The binder covered a surface where the target's helices, rich in aromatic and charged side chains, lay beside a β-strand with backbone groups free to hydrogen-bond. The target was a NIPSNAP domain-containing protein from Sphingomonadales, and the binder was a nanobody.

Target: MIFLKAEIAINPGHLEAMLELLETRIFPIMETKGRWRLVGCFVQRTGRLNTIVDLWEMDDYADFAATYAAFREQPDYPEIRVLLDTYVETETLTFMEARGGLIARRENDLWT

Starting nanobody: QLQLVESGGGLVQAGGSLRLSCTASGFAQVMGWFRQGPGKEREFVASISYSGGTINYADSVKGRFTISRDNAKNTLYLQMNSLKSEDTAVYYCAASNTWHRYGNIYPSQYDYWGKGTRVTVSS

In silico complex, binder last:
Amino acid sequence: MIFLKAEIAINPGHLEAMLELLETRIFPIMETKGRWRLVGCFVQRTGRLNTIVDLWEMDDYADFAATYAAFREQPDYPEIRVLLDTYVETETLTFMEARGGLIARRENDLWT
Amino acid sequence: QLQLVESGGGLVQAGGSLRLSCTASGFAQVMGWFRQGPGKEREFVASISYSGGTINYADSVKGRFTISRDNAKNTLYLQMNSLKSEDTAVYYCAASNTWHRYGNIYPSQYDYWGKGTRVTVSS
Repeated sequence: MIFLKAEIAINPGHLEAMLELLETRIFPIMETKGRWRLVGCFVQRTGRLNTIVDLWEMDDYADFAATYAAFREQPDYPEIRVLLDTYVETETLTFMEARGGLIARRENDLWT
Repeated sequence: QLQLVESGGGLVQAGGSLRLSCTASGFAQVMGWFRQGPGKEREFVASISYSGGTINYADSVKGRFTISRDNAKNTLYLQMNSLKSEDTAVYYCAASNTWHRYGNIYPSQYDYWGKGTRVTVSS
């Protein structure tokens, strides 16, 4: 099990449009046509502004590659690509591992 | 950390072809080729994103060079055709985990570098 942090710097004036694109189109594709599991989507309030951080859980690097290929194969990918090229200034991808069980997945949280 | 190893350099006659390879030890979002000729600054040659959706070429190589990558093998390629004496240089593989909207065309945008492979084009 590995984690992916996507740090996405957004061009001025496009933050809300990018959040909508992620929520309504990109995130559903990654979770339904691929095997990535969204841990969270965050907007930075200090540091670099207009920056979205997505945190994903996946099985391994092969799962990352397969999911990315499925995304590129979607019929609406050309349109999504154009929107991403408009909204995004930079994107940084960082793979991470969990340490000593400090992060727990709670899809069916029975104690909250 | 991420290690890059180039291969495929050598001596070739003008008008000839070479294919350079670069094997990465792990994931890279953007990979690129740079070159440094004798007495010259390191210059951008080509770059390619992990998806293959963002590809850039220096004007001096457009139509002659083709960049590609095999993500299953973590391997970057540069097919160089119609080689000229001006293409004589040490060619460097570079990698970054940051994609830039206008392409990754500057050396400062790359965090990892190979040791280079020499290409000599004889006239």

All structures and changes in binding were computed, and none was checked by measurement. Each trial mutated the parent, the best nanobody so far. Residues are numbered sequentially along each chain, not by an antibody scheme.

## Trial 1: Gln29 and Arg101

Gln29→Asp with Arg101→Ser reduced predicted binding. Gln29 had hydrogen-bonded to target Glu91 and rested against Leu93, whereas aspartate put a negative charge beside that glutamate, a probable source of repulsion. Ser101 kept the backbone pairing with target Glu89 but exchanged arginine's bond to the Asp85 backbone for one to the Val88 backbone.

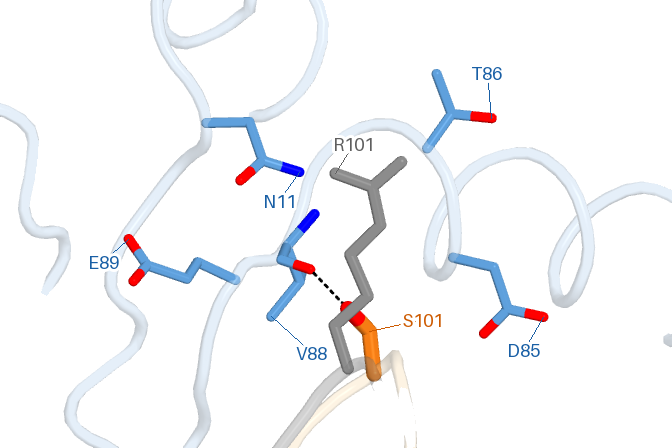
Arg101→Ser is shown with the old side chain gray, the new one orange, and target residues, including Asp85, Val88 and Glu89, blue. In every panel, a dashed line is a polar contact in that particular model; a bond that most other predictions lack is treated as absent in the text.

## Trial 2: Ser51

Ser51→Asp improved predicted binding and was carried forward. Serine had lain against target Tyr68 and Arg72. Aspartate kept the Tyr68 contact and a backbone hydrogen bond to Arg72, while adding a hydrogen bond to Tyr77 and a salt bridge with Arg81. A hydroxyl donor beside a positive charge apparently made this site well suited to a carboxylate.

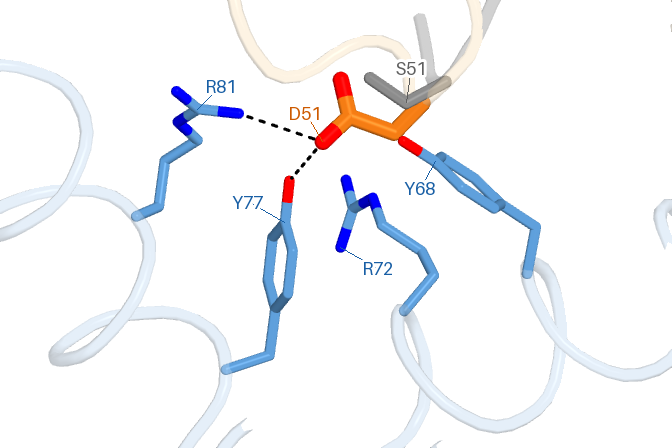
Ser51→Asp is shown with target Tyr68, Arg72, Tyr77 and Arg81.

## Trial 3: Phe27 and Gln29

Phe27→Met with Gln29→His ranked lower than the parent. Methionine still touched target Phe64 and Phe95 but no longer Leu93, while histidine preserved the hydrogen bond to Glu91. Replacing a rigid ring with a flexible chain may have loosened the fit, although neither mutation was tested alone.

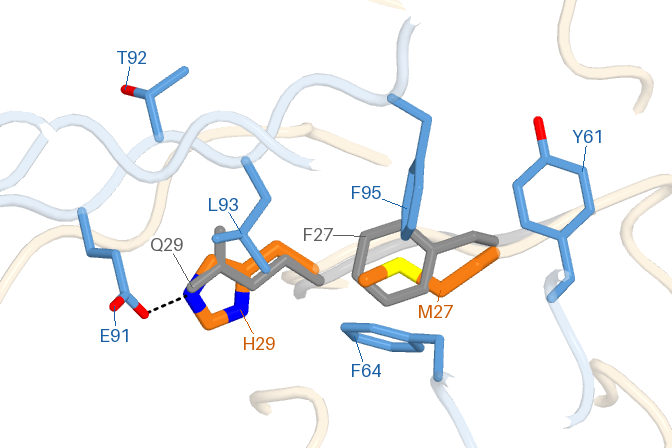
Phe27→Met and Gln29→His are shown with target Phe64, Glu91, Leu93 and Phe95.

## Trial 4: Asp51 and His100

Asp51→Phe with His100→Phe greatly reduced predicted binding. Phe100 leaned on target Thr90 as histidine had, but the nonpolar Phe51 could not replace aspartate's bonds to target Tyr77 and Arg81, the likelier cause. Binder Tyr50 and Trp99 also lost their packing against target Tyr68 and Thr90, respectively.

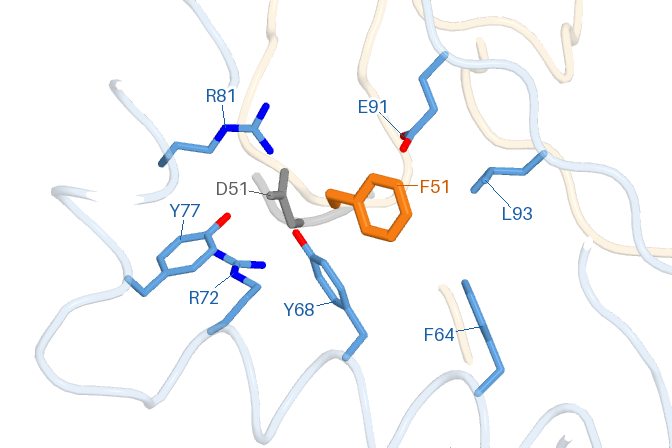
Asp51→Phe is shown with target Tyr68, Arg72, Tyr77 and Arg81.

## Trial 5: Thr98 and Arg101

Thr98→Arg with Arg101→Phe made the nanobody far less likely to bind, by the model. In the parent, Thr98 hydrogen-bonded to target Thr92, and Arg101 to the backbone of Asp85 and Glu89. The variant could not be placed reliably on the target, so no new contacts explained the drop.

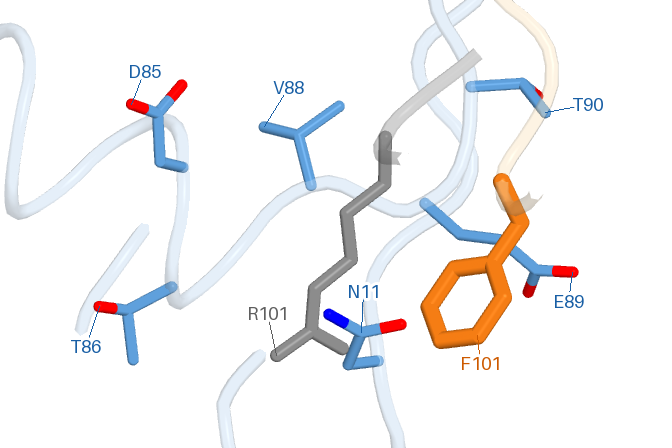
Arg101→Phe is overlaid on the parent's pose near target Asn11, Asp85 and Glu89.

## Trial 6: Tyr50

Tyr50→His ranked lower. Either ring contacted target Phe64 and Tyr68, but with histidine the neighboring binder Asp51 lost its bonds to target Tyr77 and Arg81. The larger tyrosine may have helped hold the loop where aspartate could reach them.

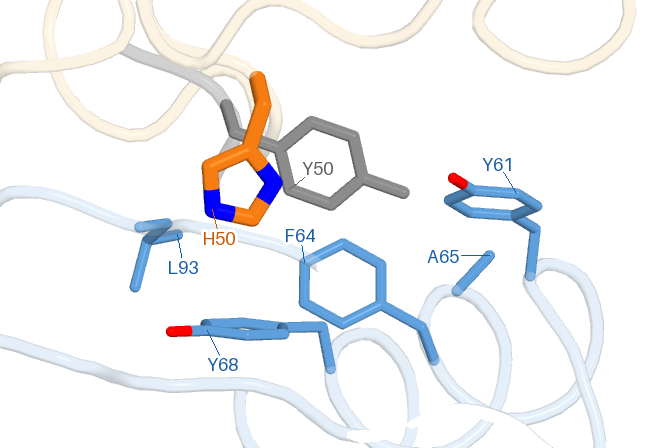
Tyr50→His is shown with target Phe64, Ala65 and Tyr68.

## Trial 7: Asn97 and Arg101

Asn97→Gln with Arg101→Ser ranked higher, giving a new parent. Gln97 kept the backbone pairing with target Leu93. Serine gave up arginine's contacts with target Asn11 and Asp85, but its short hydroxyl side chain bonded to the backbone of Val88 and Glu89. Binder Gln29 also gained a bond to the Leu93 backbone. Neither mutation could be credited alone, though the result suggested that Asp29 had been the liability in the first trial.

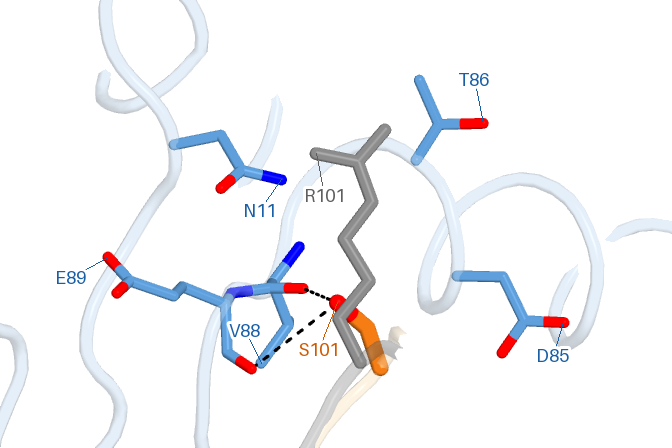
Arg101→Ser is shown with target Asn11, Asp85, Val88 and Glu89.

## Trial 8: Thr54 and Trp99

With Thr54→Arg and Trp99→His, predicted binding was reduced. Threonine had only grazed target Asp85; arginine formed a salt bridge with it but approached the like charge of Arg81. His99 retained the backbone bond to target Glu91 and lost tryptophan's packing against Asp85 and Val88. Either repulsion or the smaller ring could have outweighed the new ion pair.

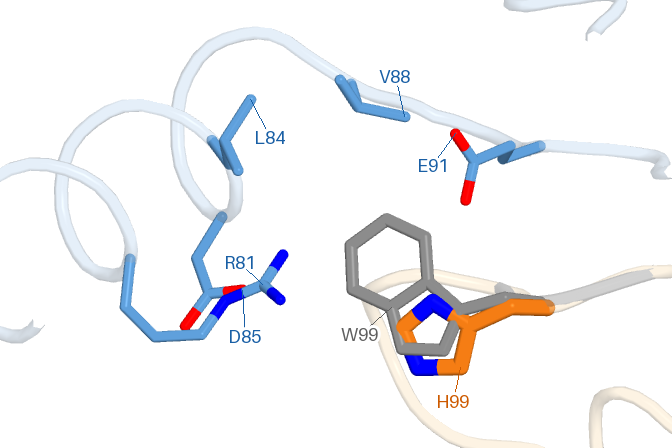
Trp99→His is shown with target Asp85, Val88 and Glu91.

## Trial 9: Gly53 and Ser101

Gly53→Asn with Ser101→Val ranked far lower. Asparagine settled against target Tyr77 and Arg81, which glycine had scarcely reached, and hydrogen-bonded to the tyrosine. Valine touched target Asp85 and Glu89 but lacked serine's hydroxyl for bonding to the strand backbone. Covering polar groups with a nonpolar side chain may have been costly, as may losing glycine's backbone freedom.

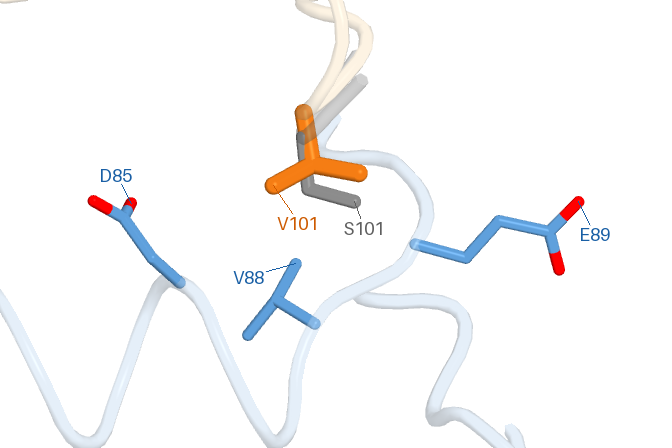
Ser101→Val is shown with target Asp85, Val88 and Glu89.

## Trial 10: Phe27 and Gln29

Phe27→Pro with Gln29→Trp made the nanobody more likely to bind, by the model, and both were kept. Proline retained contact with target Phe64 and Phe95, leaving Leu93 and gaining Tyr61. Tryptophan surrendered glutamine's hydrogen bonds but spread across target Phe64, Tyr68, Glu91 and Leu93. Together, the compact ring and broad indole probably covered this largely hydrophobic patch more fully.

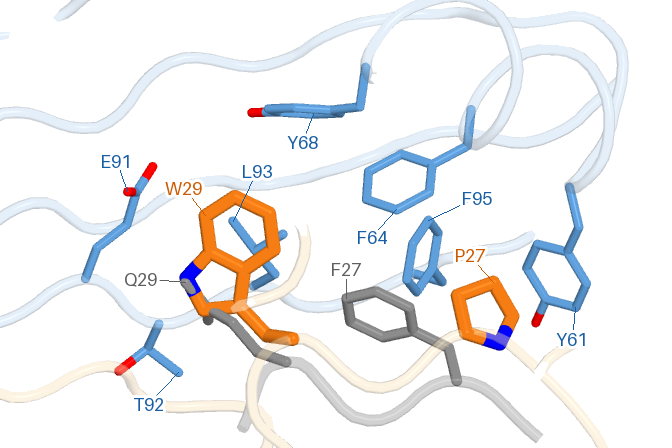
Phe27→Pro and Gln29→Trp are shown with target Tyr61, Phe64, Tyr68, Leu93 and Phe95.

## Trial 11: Thr54 and Gln97

Thr54→Tyr with Gln97→Tyr ranked lower. Tyr54 turned a marginal contact with target Asp85 into a hydrogen bond, and Tyr97 reached target Phe95 while keeping its backbone pairing. Binder Asp51 lost its packing against target Tyr77, but otherwise the contacts offered little explanation.

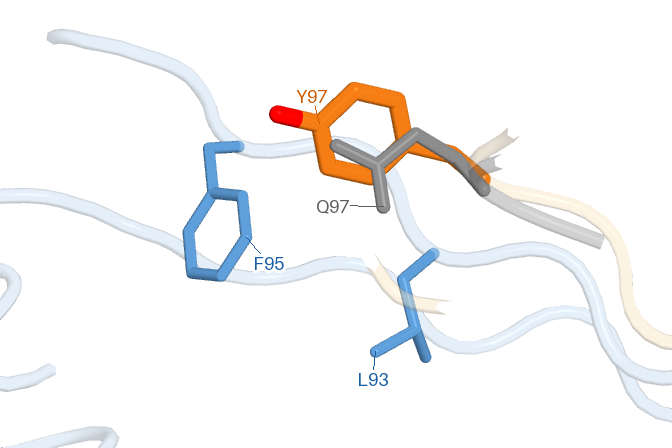
Gln97→Tyr is shown with target Leu93 and Phe95.

## Trial 12: Trp29 and Asp51

Trp29→Phe with Asp51→Val sharply reduced predicted binding. The smaller ring no longer reached target Phe64. Valine rested against target Tyr68 but forfeited the bonds to Tyr77 and Arg81. Hydrophobic coverage and charge pairing were thus diminished together, and both losses plausibly mattered.

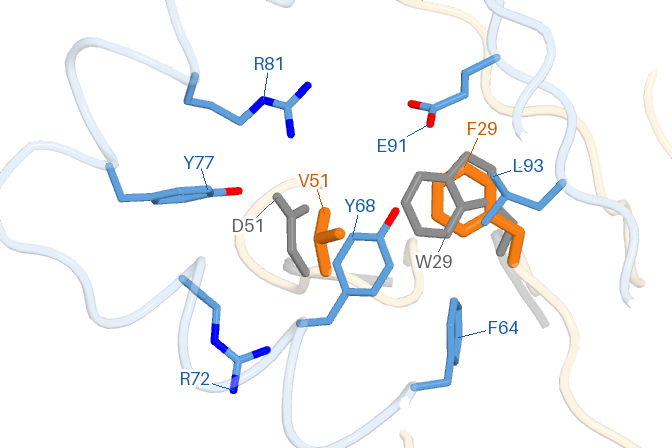
Trp29→Phe and Asp51→Val are shown with target Phe64, Tyr68, Tyr77 and Arg81.

## Trial 13: Pro27 and Gly53

Pro27→Arg with Gly53→Ala ranked far lower. No dependable model of the complex emerged, leaving any explanation tentative. Arginine would have brought a long, charged chain to proline's place among target Tyr61, Phe64 and Phe95. Alanine may also have strained a loop that preferred glycine.

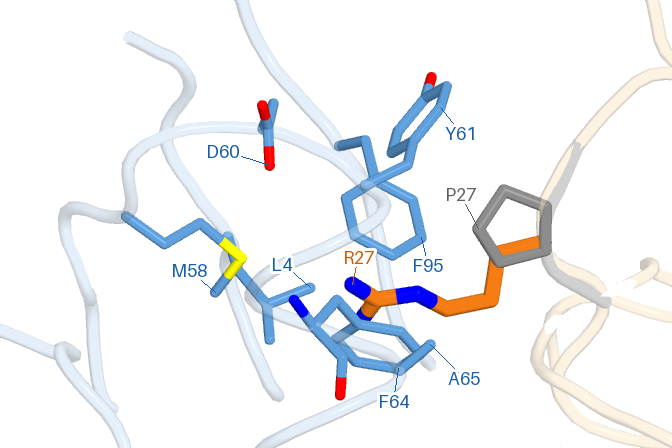
Pro27→Arg is overlaid on the parent's pose near target Tyr61, Phe64 and Phe95.

## Trial 14: Trp29 and Asp51

Trp29→Asn with Asp51→Ser left the nanobody less likely to bind, by the model. Asparagine hydrogen-bonded to target Glu91 but lost contact with Phe64 and Tyr68, while the restored serine engaged neither Tyr77 nor Arg81. The new polar bonds apparently did not repay these losses.

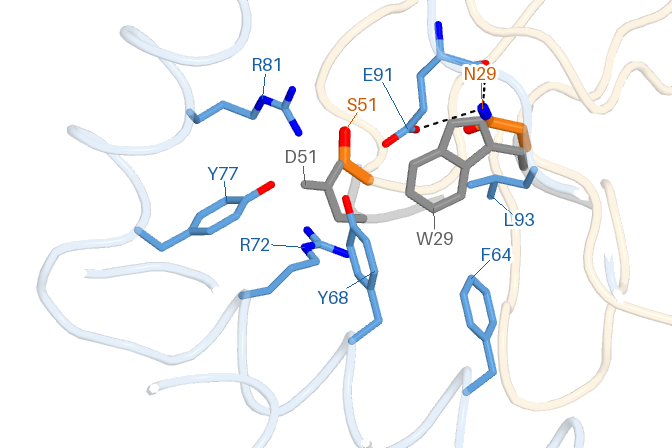
Trp29→Asn and Asp51→Ser are shown with target Phe64, Tyr68, Tyr77, Arg81 and Glu91.

## Trial 15: Asp51

Asp51→Glu reduced predicted binding. Glutamate preserved the salt bridge with target Arg81, but lay against Tyr68 and Arg72 and lost both the hydrogen bond and the packing with Tyr77. Charge alone therefore seemed insufficient: the shorter aspartate placed its carboxylate within reach of both partners.

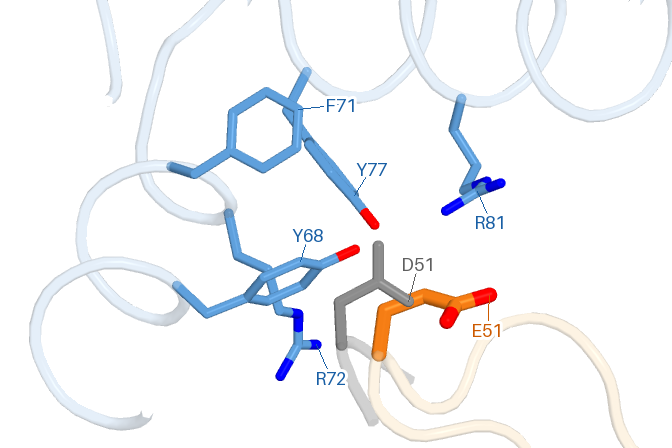
Asp51→Glu is shown with target Tyr68, Arg72, Tyr77 and Arg81.

## Trial 16: Thr98

Thr98→Tyr ranked lower. Threonine's hydrogen bond to target Thr92 gave way to ring contact with Thr90, and binder Asp51, Gln97 and Trp99 gained packing. A small, well-placed hydroxyl appeared to be worth more here than added bulk.

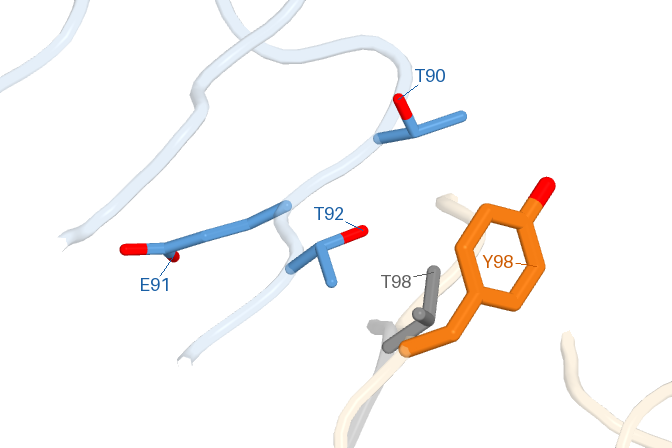
Thr98→Tyr is shown with target Thr90, Glu91 and Thr92.

## The final design

The best design came from trial 10 and ranked far higher than the start, with a confidently predicted interface. It carried Phe27→Pro, Gln29→Trp, Ser51→Asp, Asn97→Gln and Arg101→Ser.

Final nanobody: QLQLVESGGGLVQAGGSLRLSCTASGPAWVMGWFRQGPGKEREFVASISYDGGTINYADSVKGRFTISRDNAKNTLYLQMNSLKSEDTAVYYCAASQTWHSYGNIYPSQYDYWGKGTRVTVSS

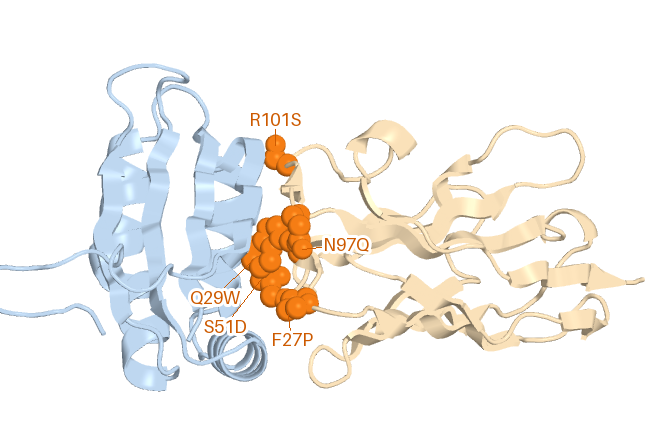
The whole final complex is shown with the target pale blue, the binder pale orange, and side chains that differ from the start as orange spheres.

Against the target's hydrophobic patch of Tyr61, Phe64, Tyr68, Leu93 and Phe95, the predictions favored rings: binder Pro27 and Trp29, introduced as a pair, and tyrosine over histidine at 50. Facing target Tyr77 and Arg81, they favored aspartate at 51, the best-supported preference, since single mutations placed it above both serine and glutamate.

Along the target strand, binder positions 97, 99 and 101 paired through their backbones with Leu93, Glu91 and Glu89. The favored loop had glutamine at 97, tryptophan at 99 and small hydroxyl side chains at 98 and 101, although only position 98 was tested alone.

The predictions disfavored an acid near target Glu91, arginine in the aromatic patch, nonpolar residues at binder positions 51 and 101, bulky ones at 54 and 98, and replacement of Gly53. Most of these warnings rested on paired mutations. Overall, the model favored side chains matched in length and chemistry to their site, and added contact alone was often not enough.